# Shaping a nanobody against a VgrG3-like domain

The target is a type VI secretion system spike protein VgrG3-like C-terminal domain-containing protein from Selenomonadales, possibly just one domain of it.

Target sequence: MKLGDLSAKYESNGDPGAISSGEGDAGGVSYGAYQFAANAGVPGQFVAWLKQIGYLYADELAEAGVPGCDEFSDAWLRAAARDPDGFLAAQHEFVRQSYYEPAREQALAAGINIDGCSFALQNVVWSAAVQYGAYYVKELFEDAATQLGVTSAADADDAALIQAIYDVRASDEWTTGSPELRPGLIARFEAECRDALAALDSE

Starting nanobody: EVQLVESGGGVVQPGGSLRLSCVASRIDFNGLIMAWYRQTPGNQRDWLATISVFADFTYADSVKGRFTVSRDNAKNTVYLQMNSLRPEDTALYYCRDWRPKYWGQGTLVTVSS

Folding the sequences together gives this model.
């Protein structure tokens, strides 16, 4: 299991060139292995980041118009065709720096150093980061500690903590912003929790 | 304290369009999952759409295909583009983060001939 694989089956097949149609889709056209949604502004943030790090095709993407248009989509496909492994690695590193690292910092603010935890728990943090953003991760760990009856999440073993995190994610409070999706979210969280605990047992 | 300001409401004829805006102040907007709701007199607030920070966008069946959500994180703003408006879309429209405690004041949309 690589960092990010726990949530990956709920996103795409890991194709850095994947483009979903914007027709009828809530988020507009979505791009890449992580399906960056144009209506969330993520592809534009990614291109700005690519320019910052000096990625070879960053200027071509930046000059191709707005995300969601055919010119931008064509430029995305060219970058993926020319540099499939590098483009995938850039997408992964963008998500790691922009979502995972801030989430890890929020977990630390809740009292737990994720770098010192199991790789399974690191993947749970990645999953929370790409679903909720980093902002809610401190509260997620605090709610998990409360559910376990401990003062700090650092006082729980990783298996108990993983289970508590997924119980919190499945709770009414943590699914209230997506009421029509709640049954599917609960099913996802039960399956993802099993996958995380299985990964922990394999460490 | 997070404050949410909805705008863009007004009076429009059936079949018309409006674009609502919601600006959040004094917070890192990039980290917030946002949602649109509406409320008609005497009824509970109805969820319309959720705007993720990443990829998870959803719509209520009643607005799917007619309403589109988007966000501009640099401006701390979310949008609701409403097309093919119907009289039953007449309501007070609310923006919130996905946690209930951050309500906007609402913006009134009236669809009538």
């Amino acid at each position: 299991m690589k960092l990010g694989d726990l949530s990956a089956k709920y996103e795409s097949n890991g194709d850095p060139g994947a483009i979903s149609s914007g027709e009828g889709d809530a988020g507009g056209v979505s791009y890449g292995a992580y399906q960056f949604a144009a209506n969330a502004g993520v592809p534009g943030q990614f291109v700005a980041w690519l320019k910052q790090i000096g990625y070879l095709y960053a200027d071509e993407l930046a000059e191709a118009g707005v995300p969601g248009c055919d010119e931008f989509s064509d430029a995305w496909l060219r970058a993926a065709a020319r540099d499939p492994d590098g483009f995938l690695a850039a997408q992964h590193e963008f998500v790691r720096q922009s979502y995972y690292e801030p989430a890890r910092e929020q977990a630390l603010a809740a009292g737990i150093n994720i770098d010192g935890c199991s790789f399974a728990l690191q993947n749970v943090v990645w999953s929370a980061a790409v679903q909720y953003g980093a902002y809610y991760v401190k509260e997620l760990f605090e709610d998990a500690a409360t559910q376990l009856g401990v003062t700090s999440a650092a006082d729980a073993d990783d298996a108990a903590l993983i289970q508590a995190i997924y119980d919190v994610r499945a709770s009414d409070e943590w699914t209230t912003g997506s009421p029509e999706l709640r049954p599917g979210l609960i099913a996802r969280f039960e399956a993802e929790c099993r996958d995380a605990l299985a990964a922990l047992d394999s460490e | 304290e997070v404050q949410l300001v909805e705008s863009g409401g007004g009076v429009v004829q059936p079949g018309g369009s409006l674009r609502l805006s919601c600006v959040a102040s004094r917070i890192d907007f990039n980290g917030l999952i946002m949602a649109w709701y509406r409320q008609t007199p005497g009824n509970q607030r109805d969820w319309l759409a959720t705007i993720s920070v990443f990829a998870d966008f959803t719509y209520a069946d009643s607005v799917k295909g007619r309403f589109t959500v988007s966000r501009d994180n640099a401006k701390n703003t979310v949008y609701l583009q409403m097309n093919s408006l119907r009289p039953e879309d007449t309501a007070l429209y609310y923006c919130r983060d996905w946690r209930p405690k951050y309500w906007g004041q609402g913006t009134l949309v009236t669809v009538s001939s």

Every structure and binding outcome here comes from computation, with nothing measured experimentally. Numbering is sequential along each chain, not by an antibody scheme.

The target's site includes a hydrophobic patch around F36, Y99 and V130, a tyrosine cluster at Y132, Y135 and Y136, and acidic E139 and E173. The binder's CDR2 meets the patch, CDR1 and CDR3 meet the tyrosines, and CDR3 reaches the acids.

Each design mutates the reference, the best binder so far, and is compared with it.

## CDR1 and CDR2

Q: Is the L32I/T50H design predicted to bind worse than the starting reference?

A: No, it is predicted to be equivalent, and is set aside. In CDR1, I32 keeps leucine's contact with target Y135 and adds Y136. In CDR2, H50 hydrogen-bonds to target S178, whereas threonine bonds to the G177 backbone. Trading one polar anchor for another may explain the tie.

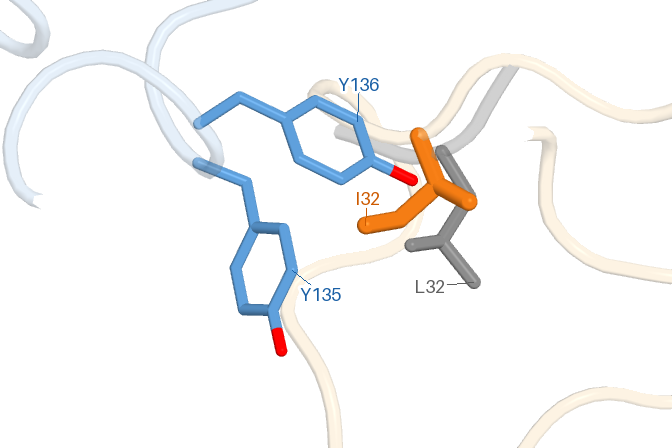
L32I beside target Y135 and Y136, with the old side chain gray, the new one orange and target residues blue. Only one of the repeated predictions is pictured each time, with dashes for its possible hydrogen bonds; the text counts only contacts that most of the models share.

Q: Will S52G/F54I let the binder engage the target more strongly?

A: Yes, more strongly by prediction, and it becomes the reference. Binder position 52 only grazes target A40, before and after. I54 gives up phenylalanine's contact with target V95, keeps F36, Y99 and V130, and gains a backbone hydrogen bond with A37. A smaller hydrophobic side chain may let the loop settle closer, though glycine's flexibility could also contribute.

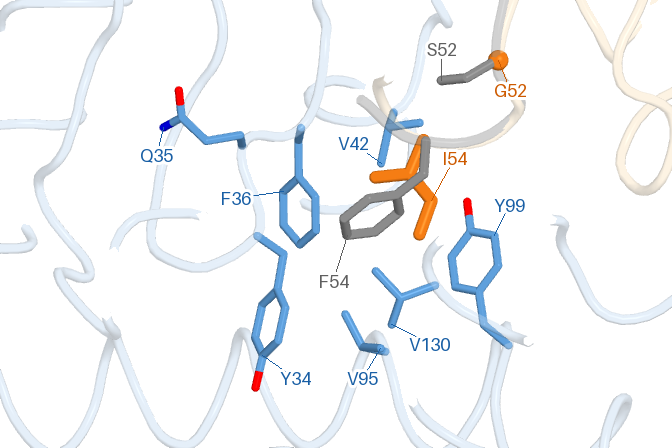
F54I and S52G, with target F36, V95, Y99 and V130.

## CDR2 and CDR3

Q: Would F57P/Y102F outcompete the reference for the target?

A: No, it is predicted to lose badly, and is discarded. In the reference, binder F57 rests against target A26, G27, N39 and A40, while binder Y102 hydrogen-bonds to target Y135. Proline constrains the backbone and phenylalanine lacks the hydroxyl. Either could matter, but no reliable pose emerges to show new contacts.

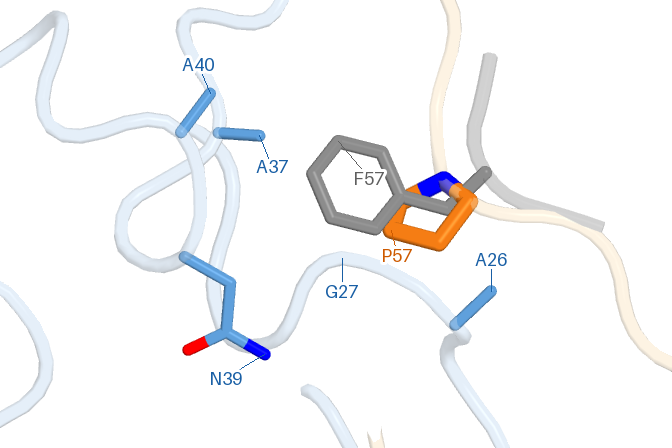
F57P laid onto the earlier design's pose, near target A26, G27, N39 and A40.

Q: Is it correct to say that F57I/W98F outperforms the reference?

A: Yes, it is predicted to bind better, and takes over as the reference. Binder I57 lies against target A37 and N39, leaving A26, G27 and A40. F98 retains tryptophan's contacts with target Y132, Y136 and W174 and adds G177. Binder I51 and A55 now reach target A40 and Q35, respectively. The smaller hydrophobic pair plausibly allows a closer fit.

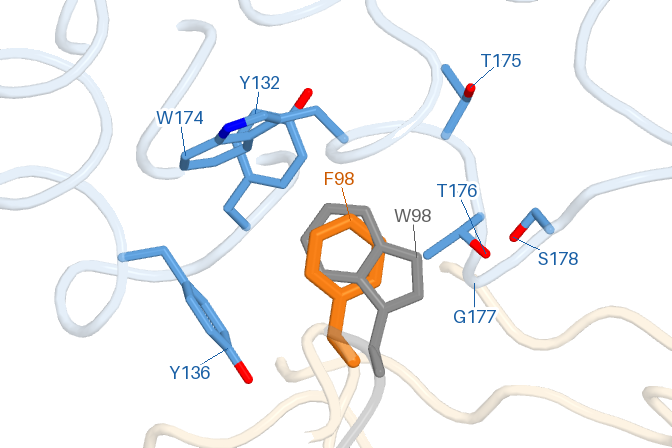
W98F among target Y132, Y136, W174 and G177.

Q: With I54P/F98E, does binding drop?

A: Yes, predicted binding drops sharply, so the reference stays. Binder P54 keeps the backbone bond with target A37 but exchanges Y99 for V42. E98 loses phenylalanine's packing against the target's aromatic rings, making only a backbone hydrogen bond to Y136. A charge probably suits those rings poorly, though proline may share the blame.

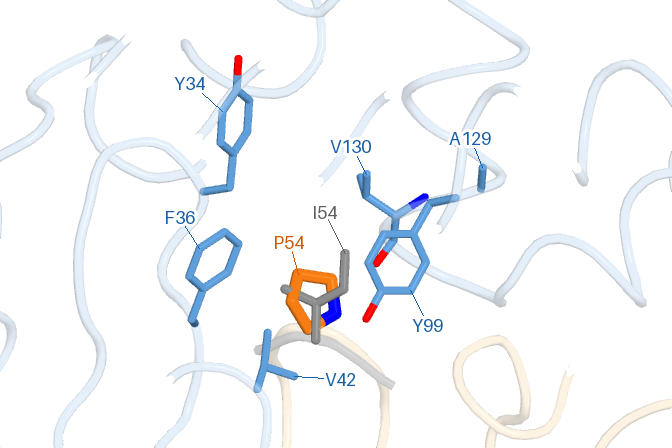
I54P with target F36, V42, Y99 and V130.

## Around the target's tyrosines and A26

Q: Is L32M/Y59N worse at binding than the reference?

A: No, the prediction is about equal, and neither mutation is kept. Binder M32 touches target Y135 just as leucine does. N59 settles against target A26, where the reference's tyrosine only brushes E180. Binder V69 also gains backbone hydrogen bonds to target A26 and N39, yet the added contacts bring no clear benefit.

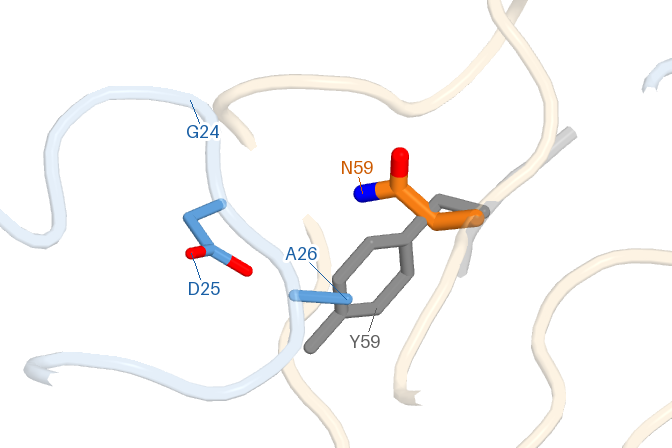
Y59N near target G24, D25 and A26.

Q: Will F98I/R99K strengthen engagement?

A: No, modelled binding is about as strong, and the reference is unchanged. Of phenylalanine's target partners, binder I98 retains only Y136. K99 forms salt bridges with target E139 and E173, whereas arginine pairs with E139 and D143. Preserving hydrophobicity and positive charge may suffice, although the contacts do not explain why the lost packing costs so little.

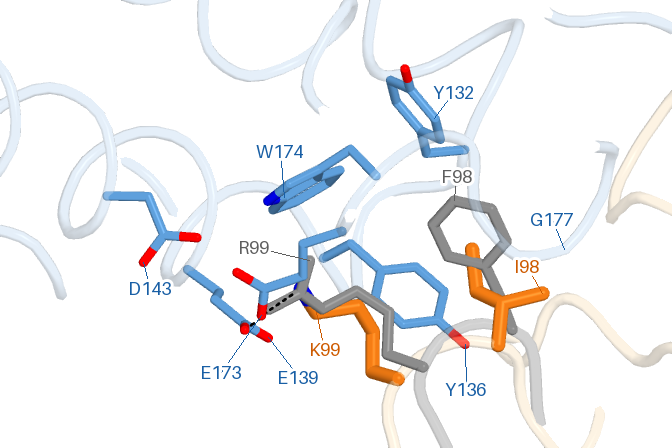
R99K and F98I, with target Y136, E139, D143 and E173.

Q: Would G31T/I33D outcompete the reference?

A: No, it is expected to lose, and is dropped. Binder G31 scarcely meets the target's tyrosines, while T31 contacts A134 and Y135 and adds a backbone bond with the latter. Binder D33 keeps target Y132 but loses isoleucine's contact with Y136. Placing a carboxylate against these rings may cost more than threonine supplies.

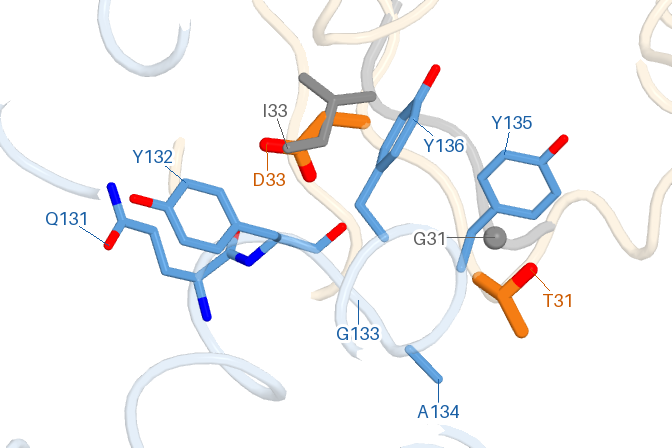
G31T and I33D beside target Y132, A134, Y135 and Y136.

## The hydrophobic patch and its surroundings

Q: Does I54Y/I57M outperform the reference?

A: No, it underperforms greatly in the prediction, and is not kept. Binder Y54 still touches target F36, Y99 and V130 but loses the backbone bond with A37. M57 moves from target A37 and N39 to D25, A26 and G27. Neighboring binder residues lose contacts too, suggesting that the longer side chains displace CDR2.

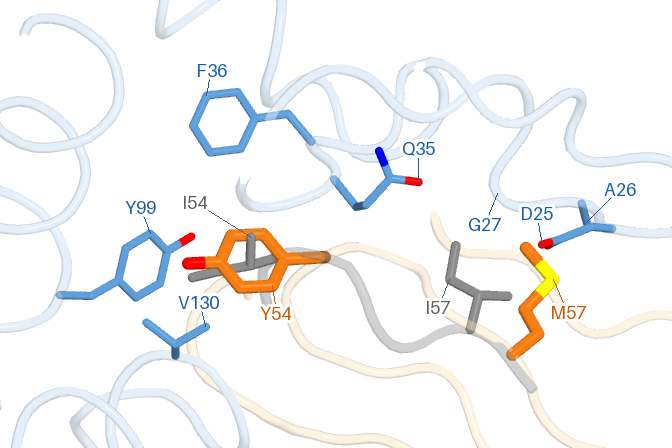
I54Y and I57M, with target D25, A26, F36, Y99 and V130.

Q: Does binding fall with L32V/V53M/Y59W/K101S?

A: Yes, computed binding falls, leaving the reference in place. Binder V32 keeps target Y135, M53 keeps Y99 but loses G133, and W59 gains D25 and A26. Binder position 101 has no lasting contact either way. Binder I33 and I51 lose target Y136 and A40, respectively, hinting at a shifted fit that cannot be traced to one mutation.

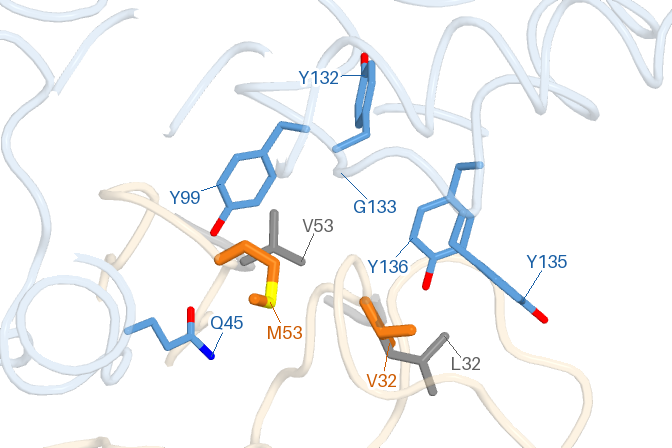
V53M and L32V near target Y99, G133 and Y135.

Q: Is I33R/I54N a worse binder than the reference?

A: Yes, it is predicted to be far worse, and is set aside. Binder R33 preserves contact with target Y132 and Y136, adding a backbone bond to Y136. N54 hydrogen-bonds to the target's Y34 backbone and keeps F36, but loses Y99, V130 and the A37 bond. A polar amide probably covers this patch poorly, and arginine's charge may add to the cost.

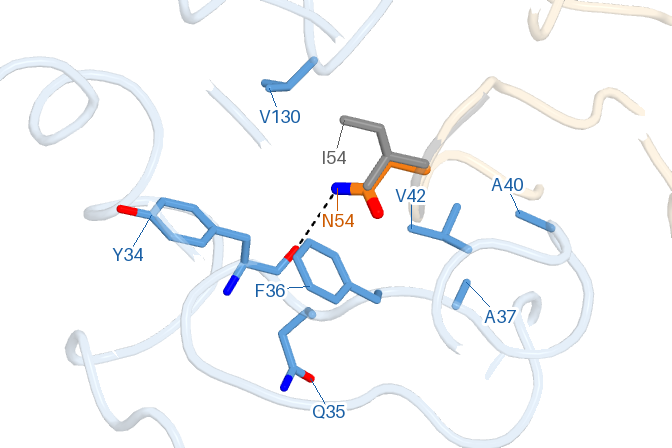
I54N with target Y34, F36, A37 and V130.

Q: Will M34V/A55S make the binder engage more strongly?

A: Yes, the model favors it, and it becomes the reference. Binder position 34 makes no consistent target contact, and S55 touches target Q35 as alanine does. Elsewhere, binder V2 gains target Y135, while binder I33 loses Y136 and binder W47 and F98 lose interactions with G177. These mixed changes do not explain the gain.

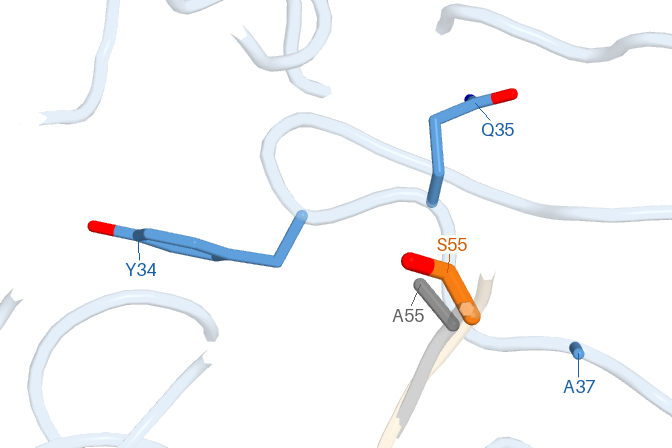
A55S beside target Y34, Q35 and A37.

Q: Would I54L/D56G/P100S/K101T outcompete the reference?

A: Yes, it plausibly would by prediction, and all its mutations carry forward. Binder L54 keeps isoleucine's contacts, including the bond with target A37, and adds Y34. The other mutated positions make no stable target contact before or after. Binder I33 regains target Y136 and binder W47 its bond to G177, while binder V2 leaves Y135. Leucine may fill the patch better, but indirect effects on the loops remain possible.

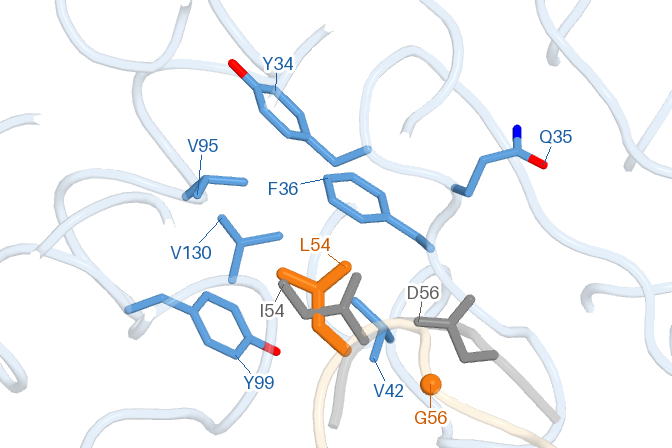
I54L and D56G, with target Y34, F36, Y99 and V130.

## The tyrosine cluster and the loop at S178

Q: Is it correct that I33A/G52T outperforms the reference?

A: No, it is predicted to underperform, and is discarded. Binder A33 keeps its packing and backbone bond with target Y136 but no longer reaches Y132. T52 skims target Q131 as well as the A40 that glycine grazes. Reduced hydrophobic cover is a likely cost, and threonine may also restrict CDR2.

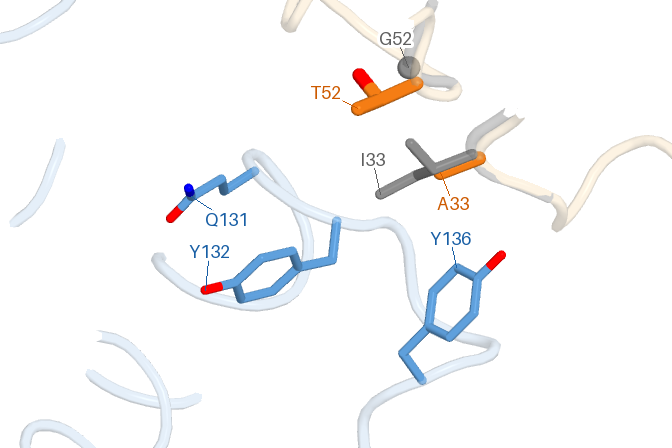
I33A and G52T near target Q131, Y132 and Y136.

Q: Does G31K/T58S lower binding?

A: No, predicted binding holds steady, and the reference remains. Binder K31, like glycine, only brushes target Y135 and Y136. S58 loses threonine's hydrogen bond to target S178 and its packing against L181, staying in faint contact with both. Those interactions appear dispensable in this pairing.

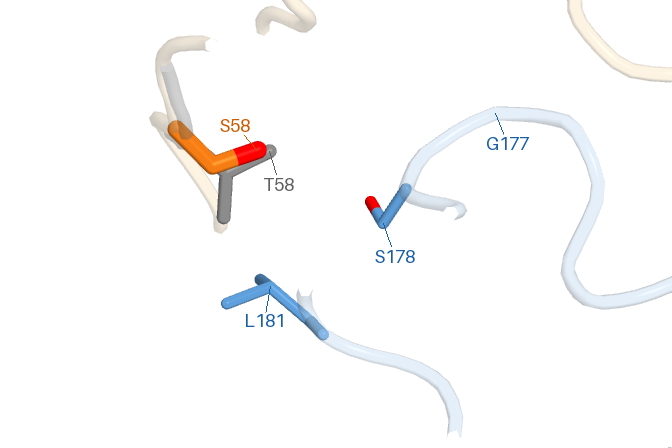
T58S beside target G177, S178 and L181.

## What the target wants

The best design overall is the reference established by I54L/D56G/P100S/K101T. It carries M34V/S52G/F54L/A55S/D56G/F57I/W98F/P100S/K101T relative to the start and is predicted to bind far better, with a confidently modelled interface.

Final nanobody: EVQLVESGGGVVQPGGSLRLSCVASRIDFNGLIVAWYRQTPGNQRDWLATIGVLSGITYADSVKGRFTVSRDNAKNTVYLQMNSLRPEDTALYYCRDFRSTYWGQGTLVTVSS

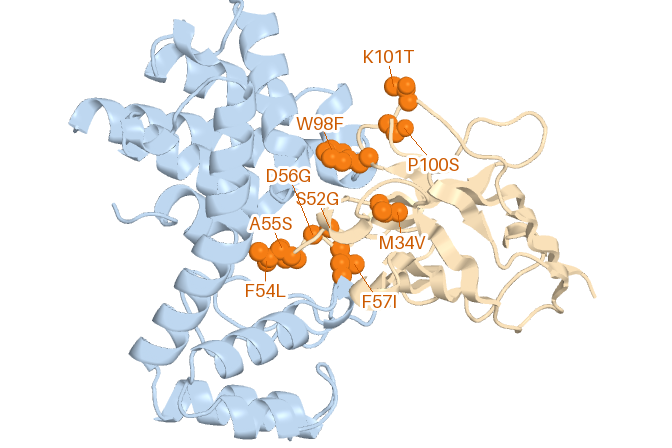
The whole final complex, with the target pale blue, the binder pale orange and side chains that differ from the start as orange spheres.

Because mutations always come in groups, position-by-position preferences are inferences. The predictions favor leucine or isoleucine at binder position 54, covering target F36, Y99 and V130 while the backbone bonds with A37. They favor isoleucine at binder 57 against target A37 and N39, and isoleucine at binder 33 against target Y132 and Y136.

Binder 98 appears to need a hydrophobic side chain among the target's aromatic rings, with phenylalanine retained and isoleucine tolerated. Beside it, arginine or lysine at 99 meets the acids around target E139. The framework supports these loops, with binder W47 against target G177 to E180 and binder V69, S70 and R71 along target N39.

The predictions disfavor designs with proline, tyrosine or asparagine at binder 54, proline or methionine at 57, glutamate at 98, or a charge or alanine at 33. Overall, they favor moderately sized hydrophobic side chains that leave room for backbone hydrogen bonds, with positive charge facing the target's acids.